# Designing a nanobody against an archaeal death-on-curing family toxin

A lone tryptophan, set in a helix among glutamates and lysines, was the most distinctive residue of the site in question. The target was a type II toxin-antitoxin system death-on-curing family toxin from a Candidatus Aenigmatarchaeota archaeon, possibly just one domain of it, and the binder was a nanobody (VHH). Nothing here was measured in an experiment: all structures and binding effects were computed predictions.

Target sequence: MKVVYLTIEEVVKIHEDMIKETGGHPGIISYGNLDFTVNQAKIPKNIERIATTLFYGILTSHPFIDGNKRTAISVLETFLEENDARLVAKNEELWNIVHIVSEGKLKFEEVVKWIKEVVKW

Starting nanobody: DVQLVESGGGLVQPGGSLRLSCAASESTFSKSIMAWYRQGPGEQRELVAVIASDGSTYYADSVKGRFTISRDNAKNMVYLLMSNLRPEDTAVYYCNRMAKDPWGQGTQVTVSS

Predicted starting complex, target first:
Amino acid sequence: MKVVYLTIEEVVKIHEDMIKETGGHPGIISYGNLDFTVNQAKIPKNIERIATTLFYGILTSHPFIDGNKRTAISVLETFLEENDARLVAKNEELWNIVHIVSEGKLKFEEVVKWIKEVVKW
Amino acid sequence: DVQLVESGGGLVQPGGSLRLSCAASESTFSKSIMAWYRQGPGEQRELVAVIASDGSTYYADSVKGRFTISRDNAKNMVYLLMSNLRPEDTAVYYCNRMAKDPWGQGTQVTVSS
């Protein structure tokens, strides 16, 4: 299976579009954190691990001024859709996970396990 | 689907303690992320505590230092030890695999003098 990776530019576009649609202040507070996250997401070959790397990295490193949680969700959804998959978590489940990951309280490998359970092909 | 049965609730005075139990119907439950939630009167269900498959834990700020989540993999059980209980802890408590499963009946905890 050939993976469709997201570029930094695409992630920023997703962020800007999400802020435009839902409110807040667009912008990058740490380009370095964003660059690291996107580049780390190109290393795995498994869709679930790539998705986790993007999602986890945005949530834990907070590369944007505002809307990091909403952006992380949008990036996750977009990446999965580009790779013929979809996120099927209930809203309550999704926001519970987002909260504890953003606090740095759930380890990367546990998030990988969760992603595998809530992705449908 | 995993069937989840909560127990151990009751009426306690402020400052008291309770230990809640969660029994799961499937043996693989011990490898899942497990969580306790609560829903107070007229409130939305909120996440209270999480225990990951590797044993690491997370607590909501409102209960940190007072509640302890634990698991017994041999018995497929998850527990919530609640100490120094406050009236605002009054709620129906539920366990779940991070809101993945159908909700059980829950167990009522009432903190009142």
């Amino acid at each position: 299976m050939k993976v469709v990776y997201l570029t930094i530019e695409e992630v920023v576009k997703i962020h800007e579009d999400m802020i435009k649609e839902t409110g807040g202040h667009p912008g990058i507070i740490s380009y370095g954190n964003l660059d690291f996250t996107v580049n780390q997401a190109k290393i795995p070959k498994n869709i679930e691990r790539i998705a986790t790397t993007l999602f986890y990295g945005i949530l834990t490193s907070h590369p944007f001024i505002d809307g990091n949680k909403r952006t992380a969700i949008s990036v996750l959804e977009t990446f999965l859709e580009e790779n013929d998959a979809r996120l099927v978590a209930k809203n309550e489940e999704l926001w519970n996970i987002v909260h504890i990951v953003s606090e740095g309280k759930l380890k990367f490998e546990e998030v990988v396990k969760w992603i595998k359970e809530v992705v449908k092909w | 689907d995993v069937q989840l049965v909560e127990s151990g609730g009751g009426l306690v005075q402020p400052g008291g303690s309770l230990r809640l139990s969660c029994a799961a119907s499937e043996s693989t439950f011990s490898k899942s992320i497990m969580a306790w939630y609560r829903q107070g009167p007229g409130e939305q269900r909120e996440l209270v505590a999480v225990i990951a498959s590797d044993g690491s834990t997370y607590y909501a700020d409102s209960v940190k230092g007072r509640f302890t989540i634990s698991r017994d993999n041999a018995k497929n059980m998850v527990y919530l030890l609640m100490s120094n209980l406050r009236p605002e802890d009054t709620a129906v408590y539920y366990c779940n695999r991070m809101a993945k499963d159908p909700w059980g009946q829950g167990t009522q905890v009432t903190v009142s003098s």

Residues are numbered sequentially along each chain, without an antibody numbering scheme. Every change was made in the nanobody, and each mutant was compared with the parent sequence, meaning the best design up to that point. The starting nanobody could not be placed reliably on the target.

## 1. M98A

M98A, in CDR3, lowered predicted affinity. The change cut a long hydrophobic side chain down to a methyl group, but neither version had a trustworthy pose, so no particular contact could be blamed. The parent sequence was kept.

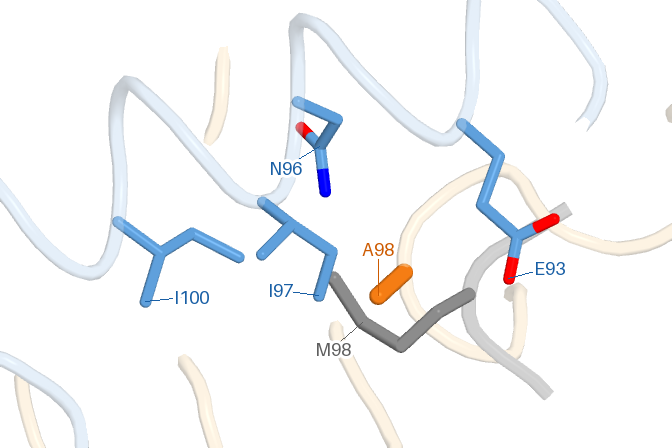
M98A near target E93, N96, I97 and I100, with the old side chain gray, the new one orange and target residues blue. Here and below, any dashes link polar atoms that lie close in one sampled model; the description keeps to bonds found in a majority of the models.

## 2. Y58E

With Y58E in CDR2, predicted binding was weaker. An aromatic ring gave way to a negative charge, though the placement remained too uncertain to show why that mattered. Y58 stayed.

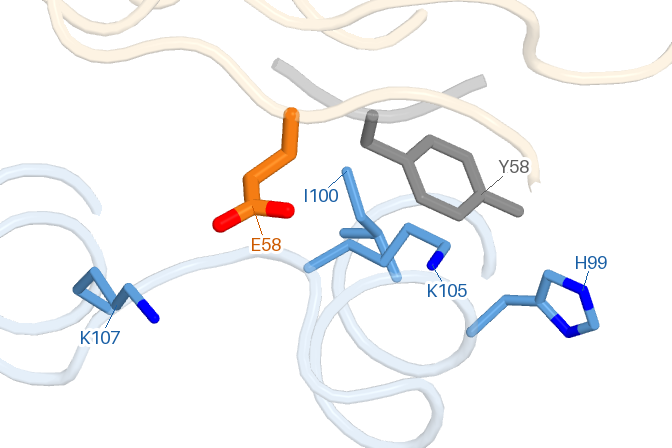
Y58E beside target H99, I100, K105 and K107.

## 3. S53H

S53H, also in CDR2, left predicted affinity about the same. With no dependable binding mode for either serine or histidine, this said little about the position, and the change was not adopted.

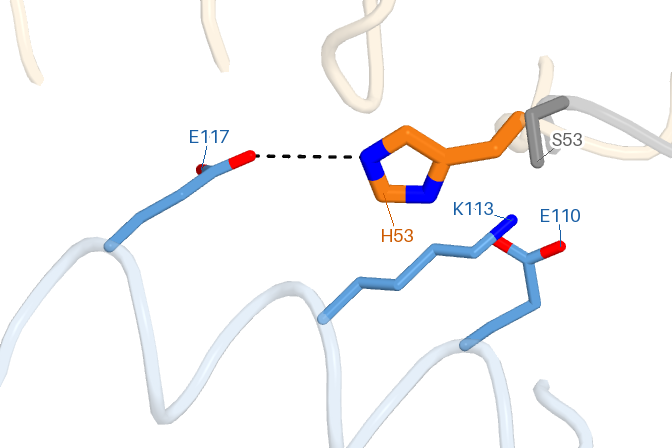
S53H with target E110, K113 and E117.

## 4. K100R

K100R in CDR3 raised predicted affinity sharply, and the nanobody now settled into a definite pose. The arginine lay against target E93 and E117 and formed salt bridges with both. Lysine carries the same charge, so the advantage probably came from arginine's longer reach and broad guanidinium group, which can engage two carboxylates at once. This mutant became the parent sequence.

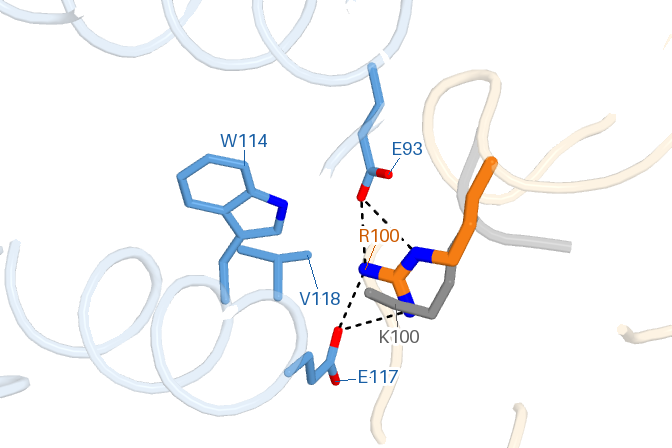
K100R among target E93, W114, E117 and V118.

## 5. R100L

Predicted binding was much weaker with R100L. Leucine could not replace the salt bridges to target E93 and E117, and the pose became unreliable again. Hydrophobic bulk apparently did not suit this acidic spot, and R100 was retained.

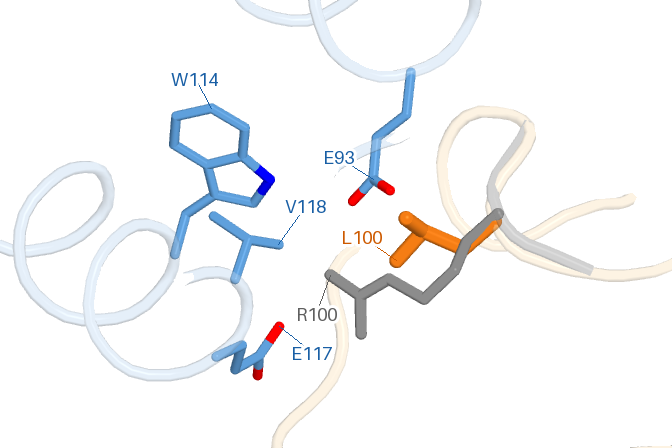
R100L laid onto the earlier design's pose, with target E93, W114, E117 and V118.

## 6. A99S

The CDR3 change A99S made the modelled interface deteriorate. Serine kept alanine's contact with target E92 and added a hydrogen bond to the backbone of target E93. Nanobody L47 and M98 gained contacts with target N96 and E93, respectively, and nanobody K64 moved away from the like charge of target K105.

Against that, nanobody S53 lost its backbone hydrogen bond to target E110. These mostly favorable shifts did not readily explain the result, and alanine stayed.

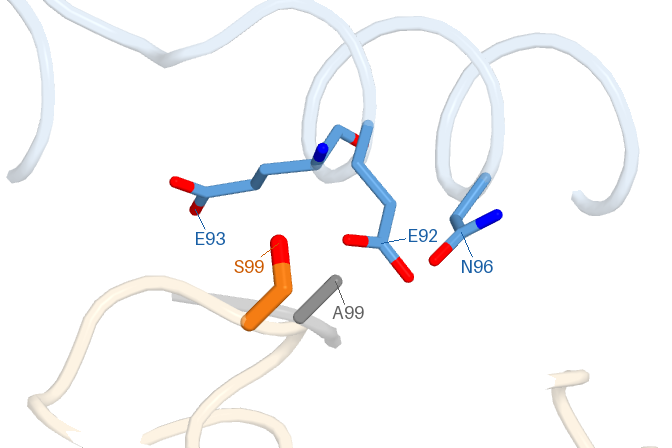
A99S next to target E92, E93 and N96.

## 7. D54S

Predicted affinity was essentially unchanged by D54S in CDR2. The aspartate had formed a salt bridge with target K107, but it also sat close to the negative charge of target E110. Serine removed both the attraction and the repulsion, while still touching and hydrogen bonding to E110. Neighboring nanobody S53 lost its hydrogen bonds to target E110 and K113. Gains and losses may have cancelled, and the parent sequence stood.

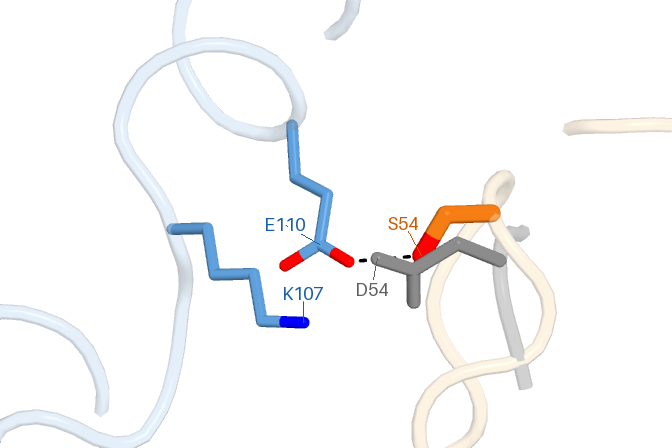
D54S with target K107 and E110.

## 8. M98Y

M98Y caused a large fall in predicted affinity. Methionine had rested against target N96 and I97, whereas the tyrosine mutant had no reliable placement. A rigid ring may have been too bulky for a space that a flexible chain could fit. The change was discarded.

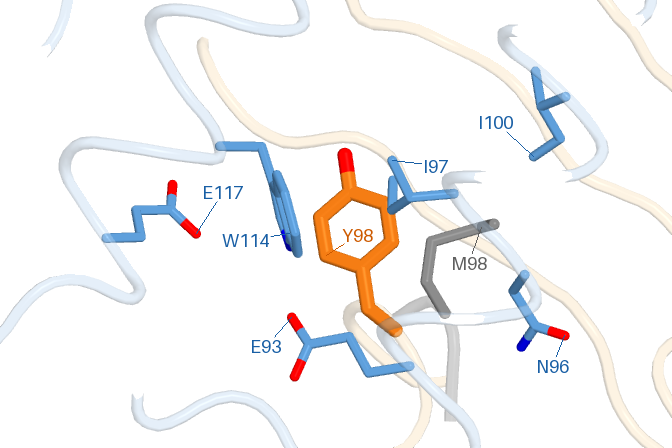
M98Y surrounded by target E93, N96, I97, I100, W114 and E117.

## 9. R100Y

With R100Y, the modelled interface deteriorated badly. The pose was no longer dependable once the salt bridges to target E93 and E117 were gone. Tyrosine is long and can donate a hydrogen bond, but that seemed a poor substitute for a charged guanidinium group. Arginine remained.

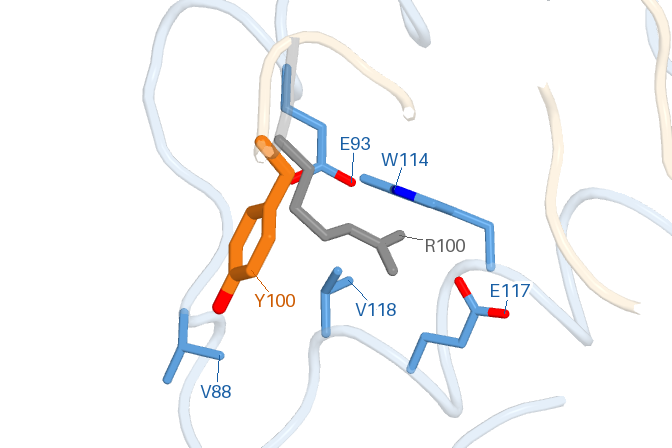
R100Y overlaid on the earlier design's pose, near target V88, E93, W114, E117 and V118.

## 10. S53E

S53E gave weaker predicted binding. Serine had hydrogen bonded to target E110 and K113, with a further bond from its backbone to E110. Glutamate kept the backbone bond and made a salt bridge with K113, but brought its negative charge close to E110. Repulsion or added size plausibly outweighed the new ion pair, and S53 was kept.

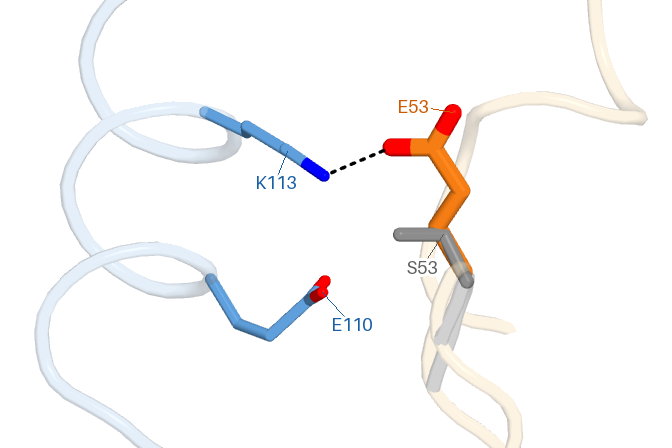
S53E alongside target E110 and K113.

## 11. R100A

Predicted affinity fell steeply with R100A. Alanine could not bridge target E93 and E117, and the nanobody's placement became uncertain. Since a small side chain fared poorly too, crowding was unlikely to be the whole problem with leucine and tyrosine. The parent sequence kept its arginine.

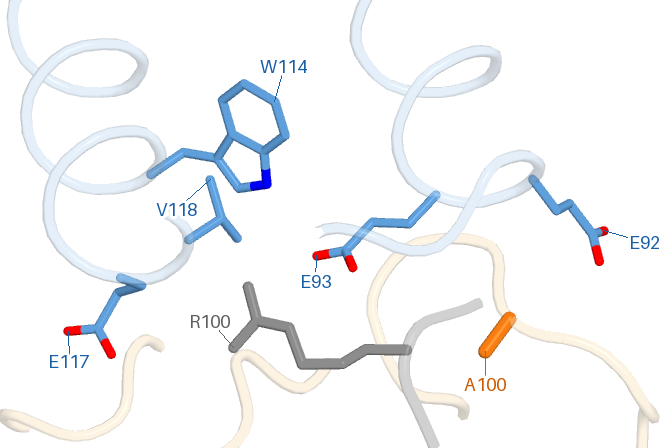
R100A with target E92, E93, W114, E117 and V118.

## 12. Y58W

Y58W in CDR2 made predicted binding stronger. Tyrosine had hydrogen bonded to target H99 and leaned against target I100 and K105. Tryptophan lay across all three and hydrogen bonded to target E103 instead. The larger indole probably covered this patch better while still offering a donor.

Elsewhere, nanobody R45 gained a salt bridge with target E92, and nanobody K64 no longer sat near target K105. The change was carried forward.

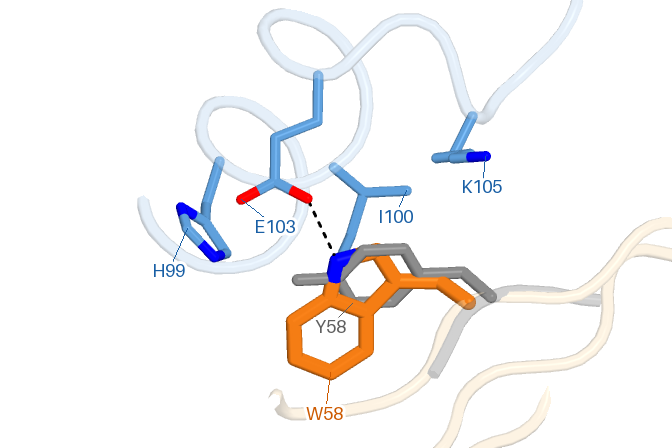
Y58W against target H99, I100, E103 and K105.

## 13. M98L + A99S + R100G

The CDR3 combination M98L + A99S + R100G gave far lower predicted affinity. Leucine touched target I97 but not N96, serine traded the contact with target E92 for a backbone hydrogen bond to target E93, and glycine only grazed E93. Nanobody Y37 lost its hydrogen bond to target N96, while nanobody I33 gained contact with target E110.

Losing both arginine salt bridges was the likeliest cause, given the earlier mutants, although this one could not separate the three changes. None was kept.

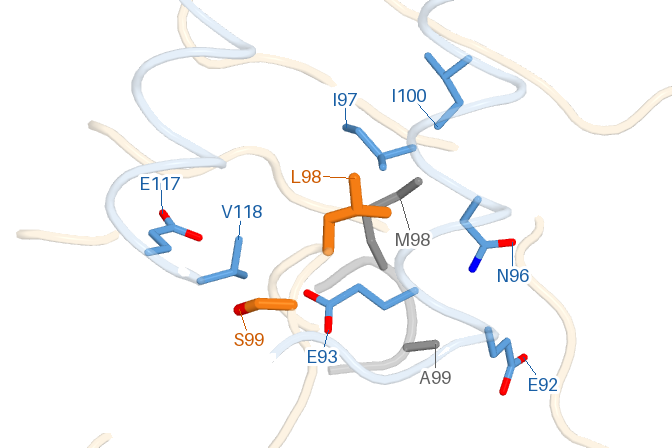
M98L and A99S near target E92, E93, N96, I97, I100 and E117.

## 14. S53F

Predicted affinity was lower with S53F. The backbone hydrogen bond to target E110 survived, but the side-chain bonds to target E110 and K113 disappeared, as did the salt bridge from nanobody R45 to target E92. Together with S53E, this suggested that larger side chains suited the position poorly in this pose. Serine stayed.

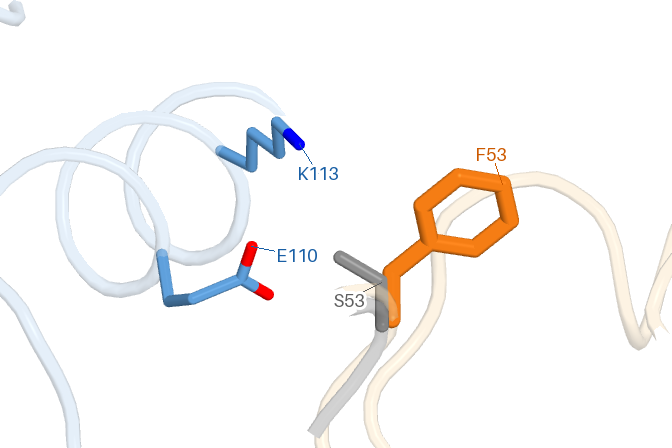
S53F beside target E110 and K113.

## 15. A99S

A99S, now on the parent sequence containing W58, made predicted binding much weaker. Alanine had sat against target E92, while the serine mutant could not be positioned with confidence. The contacts did not reveal why one hydroxyl cost so much, but the direction matched the earlier test. A99 was retained.

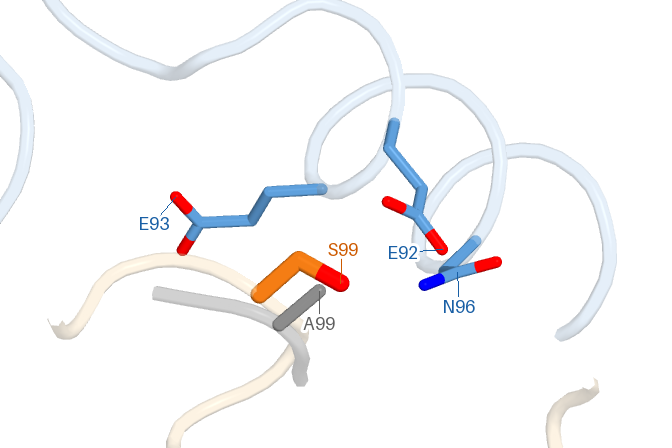
A99S with target E92, E93 and N96.

## 16. S32I + S56T + T57A

With S32I + S56T + T57A, spanning CDR1 and CDR2, predicted affinity dropped a long way. Isoleucine only brushed target E117, as serine had. T56 added a faint contact with target K107 to the existing one with K105, and A57 lost threonine's light touch on K105. Nanobody D101 gained a salt bridge with target K90.

Such modest shifts did not account for the drop, and no single change could be blamed. All three were set aside.

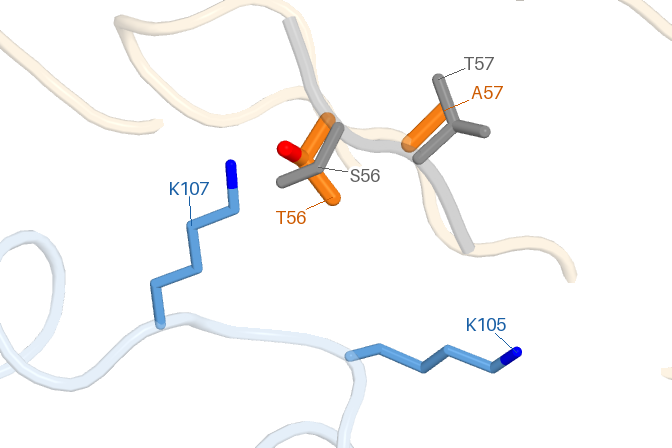
S56T and T57A near target K105 and K107.

## 17. A52G + D54S + M98L

The modelled interface improved greatly with A52G + D54S + M98L. In CDR2, glycine only skimmed target L106 and E110, where alanine had pressed against E110. S54 kept the contact and backbone hydrogen bond with E110, shedding both the repulsion from it and the salt bridge with target K107. In CDR3, leucine lay against target E93 and I97, rather than N96 and I97.

Nanobody I33 now met target W114, G55 made a backbone hydrogen bond to target E110, and S56 rested on target L106. The nanobody lost the salt bridge from R45 to target E92 and the side-chain bonds from S53 to target E110 and K113.

A smaller, less acidic CDR2 may have settled more closely around E110. However, D54S alone had been neutral on an earlier parent, and the other two changes were never isolated, so the credit belonged to the set. All three entered the parent sequence.

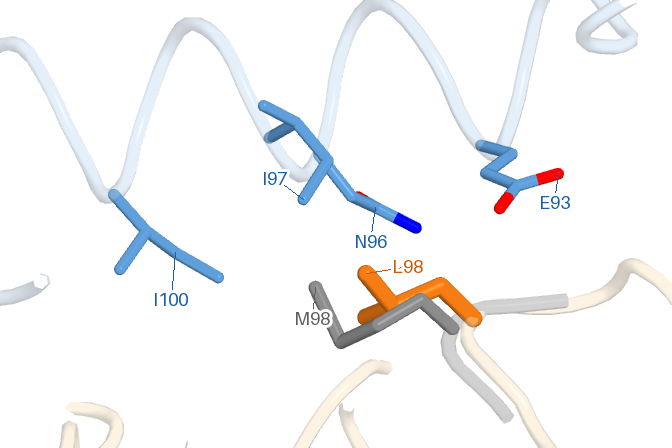
M98L among target E93, N96, I97 and I100.

## 18. T57Q

T57Q in CDR2 had no appreciable effect on predicted affinity. Both residues made only glancing contact with target K105, consistent with a position at the edge of the interface. Threonine was kept.

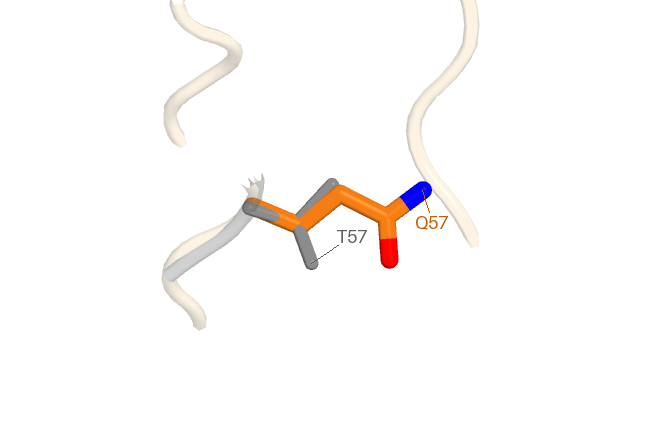
T57Q, with no target residue close enough to be drawn.

## 19. S56D

S56D in CDR2 weakened predicted binding. Serine had contacted target L106 and hydrogen bonded to target E110 through both backbone and side chain. Aspartate instead engaged target K107, with a salt bridge and a hydrogen bond to its backbone.

Nanobody S53 regained its bonds to target E110 and K113, and I33 touched E110, but S54 lost its close contact with E110 and G55 lost its backbone bond. The new ion pair apparently did not repay disturbing the loop's hold on that glutamate. S56 stayed.

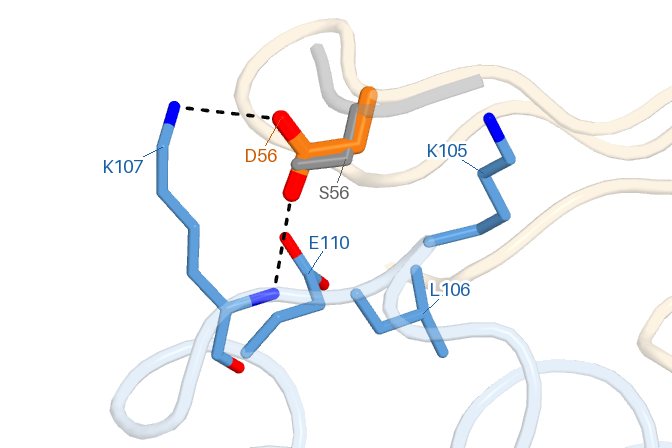
S56D with target K105, L106, K107 and E110.

## The resulting design

The best design carried A52G + D54S + Y58W + M98L + K100R. Its predicted binding was far stronger than that of the starting nanobody, and its interface was modelled with confidence.

Best sequence: DVQLVESGGGLVQPGGSLRLSCAASESTFSKSIMAWYRQGPGEQRELVAVIGSSGSTWYADSVKGRFTISRDNAKNMVYLLMSNLRPEDTAVYYCNRLARDPWGQGTQVTVSS

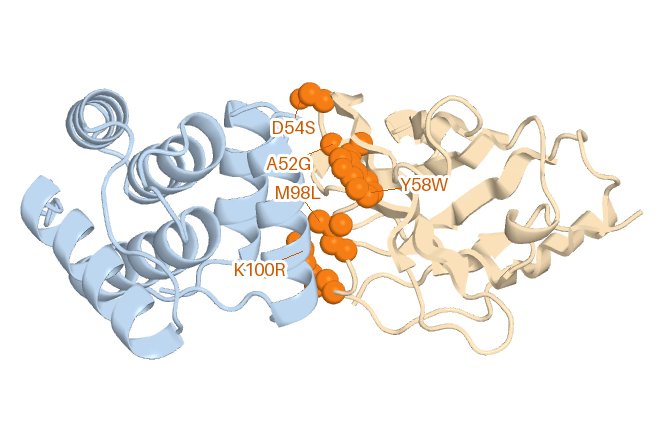
The whole final complex, with the target pale blue, the nanobody pale orange and side chains that differ from the start as orange spheres.

## What the target asked of a binder

Above all, the predictions favored arginine at nanobody position 100, bridging target E93 and E117. Beside it, they favored alanine at 99 against target E92 and a flexible aliphatic residue at 98 against target I97.

In CDR2, they favored small, uncharged residues at positions 52 to 56, with the backbones of 53 to 56 hydrogen bonding to target E110. At 58 they preferred tryptophan, covering target H99, I100 and K105 and bonding to E103. Supporting contacts, none tested individually, came from nanobody S32 to target E117, I33 to target W114, Y37 and L47 to target N96, and V50 to target I100.

The predictions argued against replacing R100, putting serine at 99, tyrosine at 98 or phenylalanine at 53, and adding acidic side chains at 53 or 56, even when these formed a salt bridge with a nearby target lysine.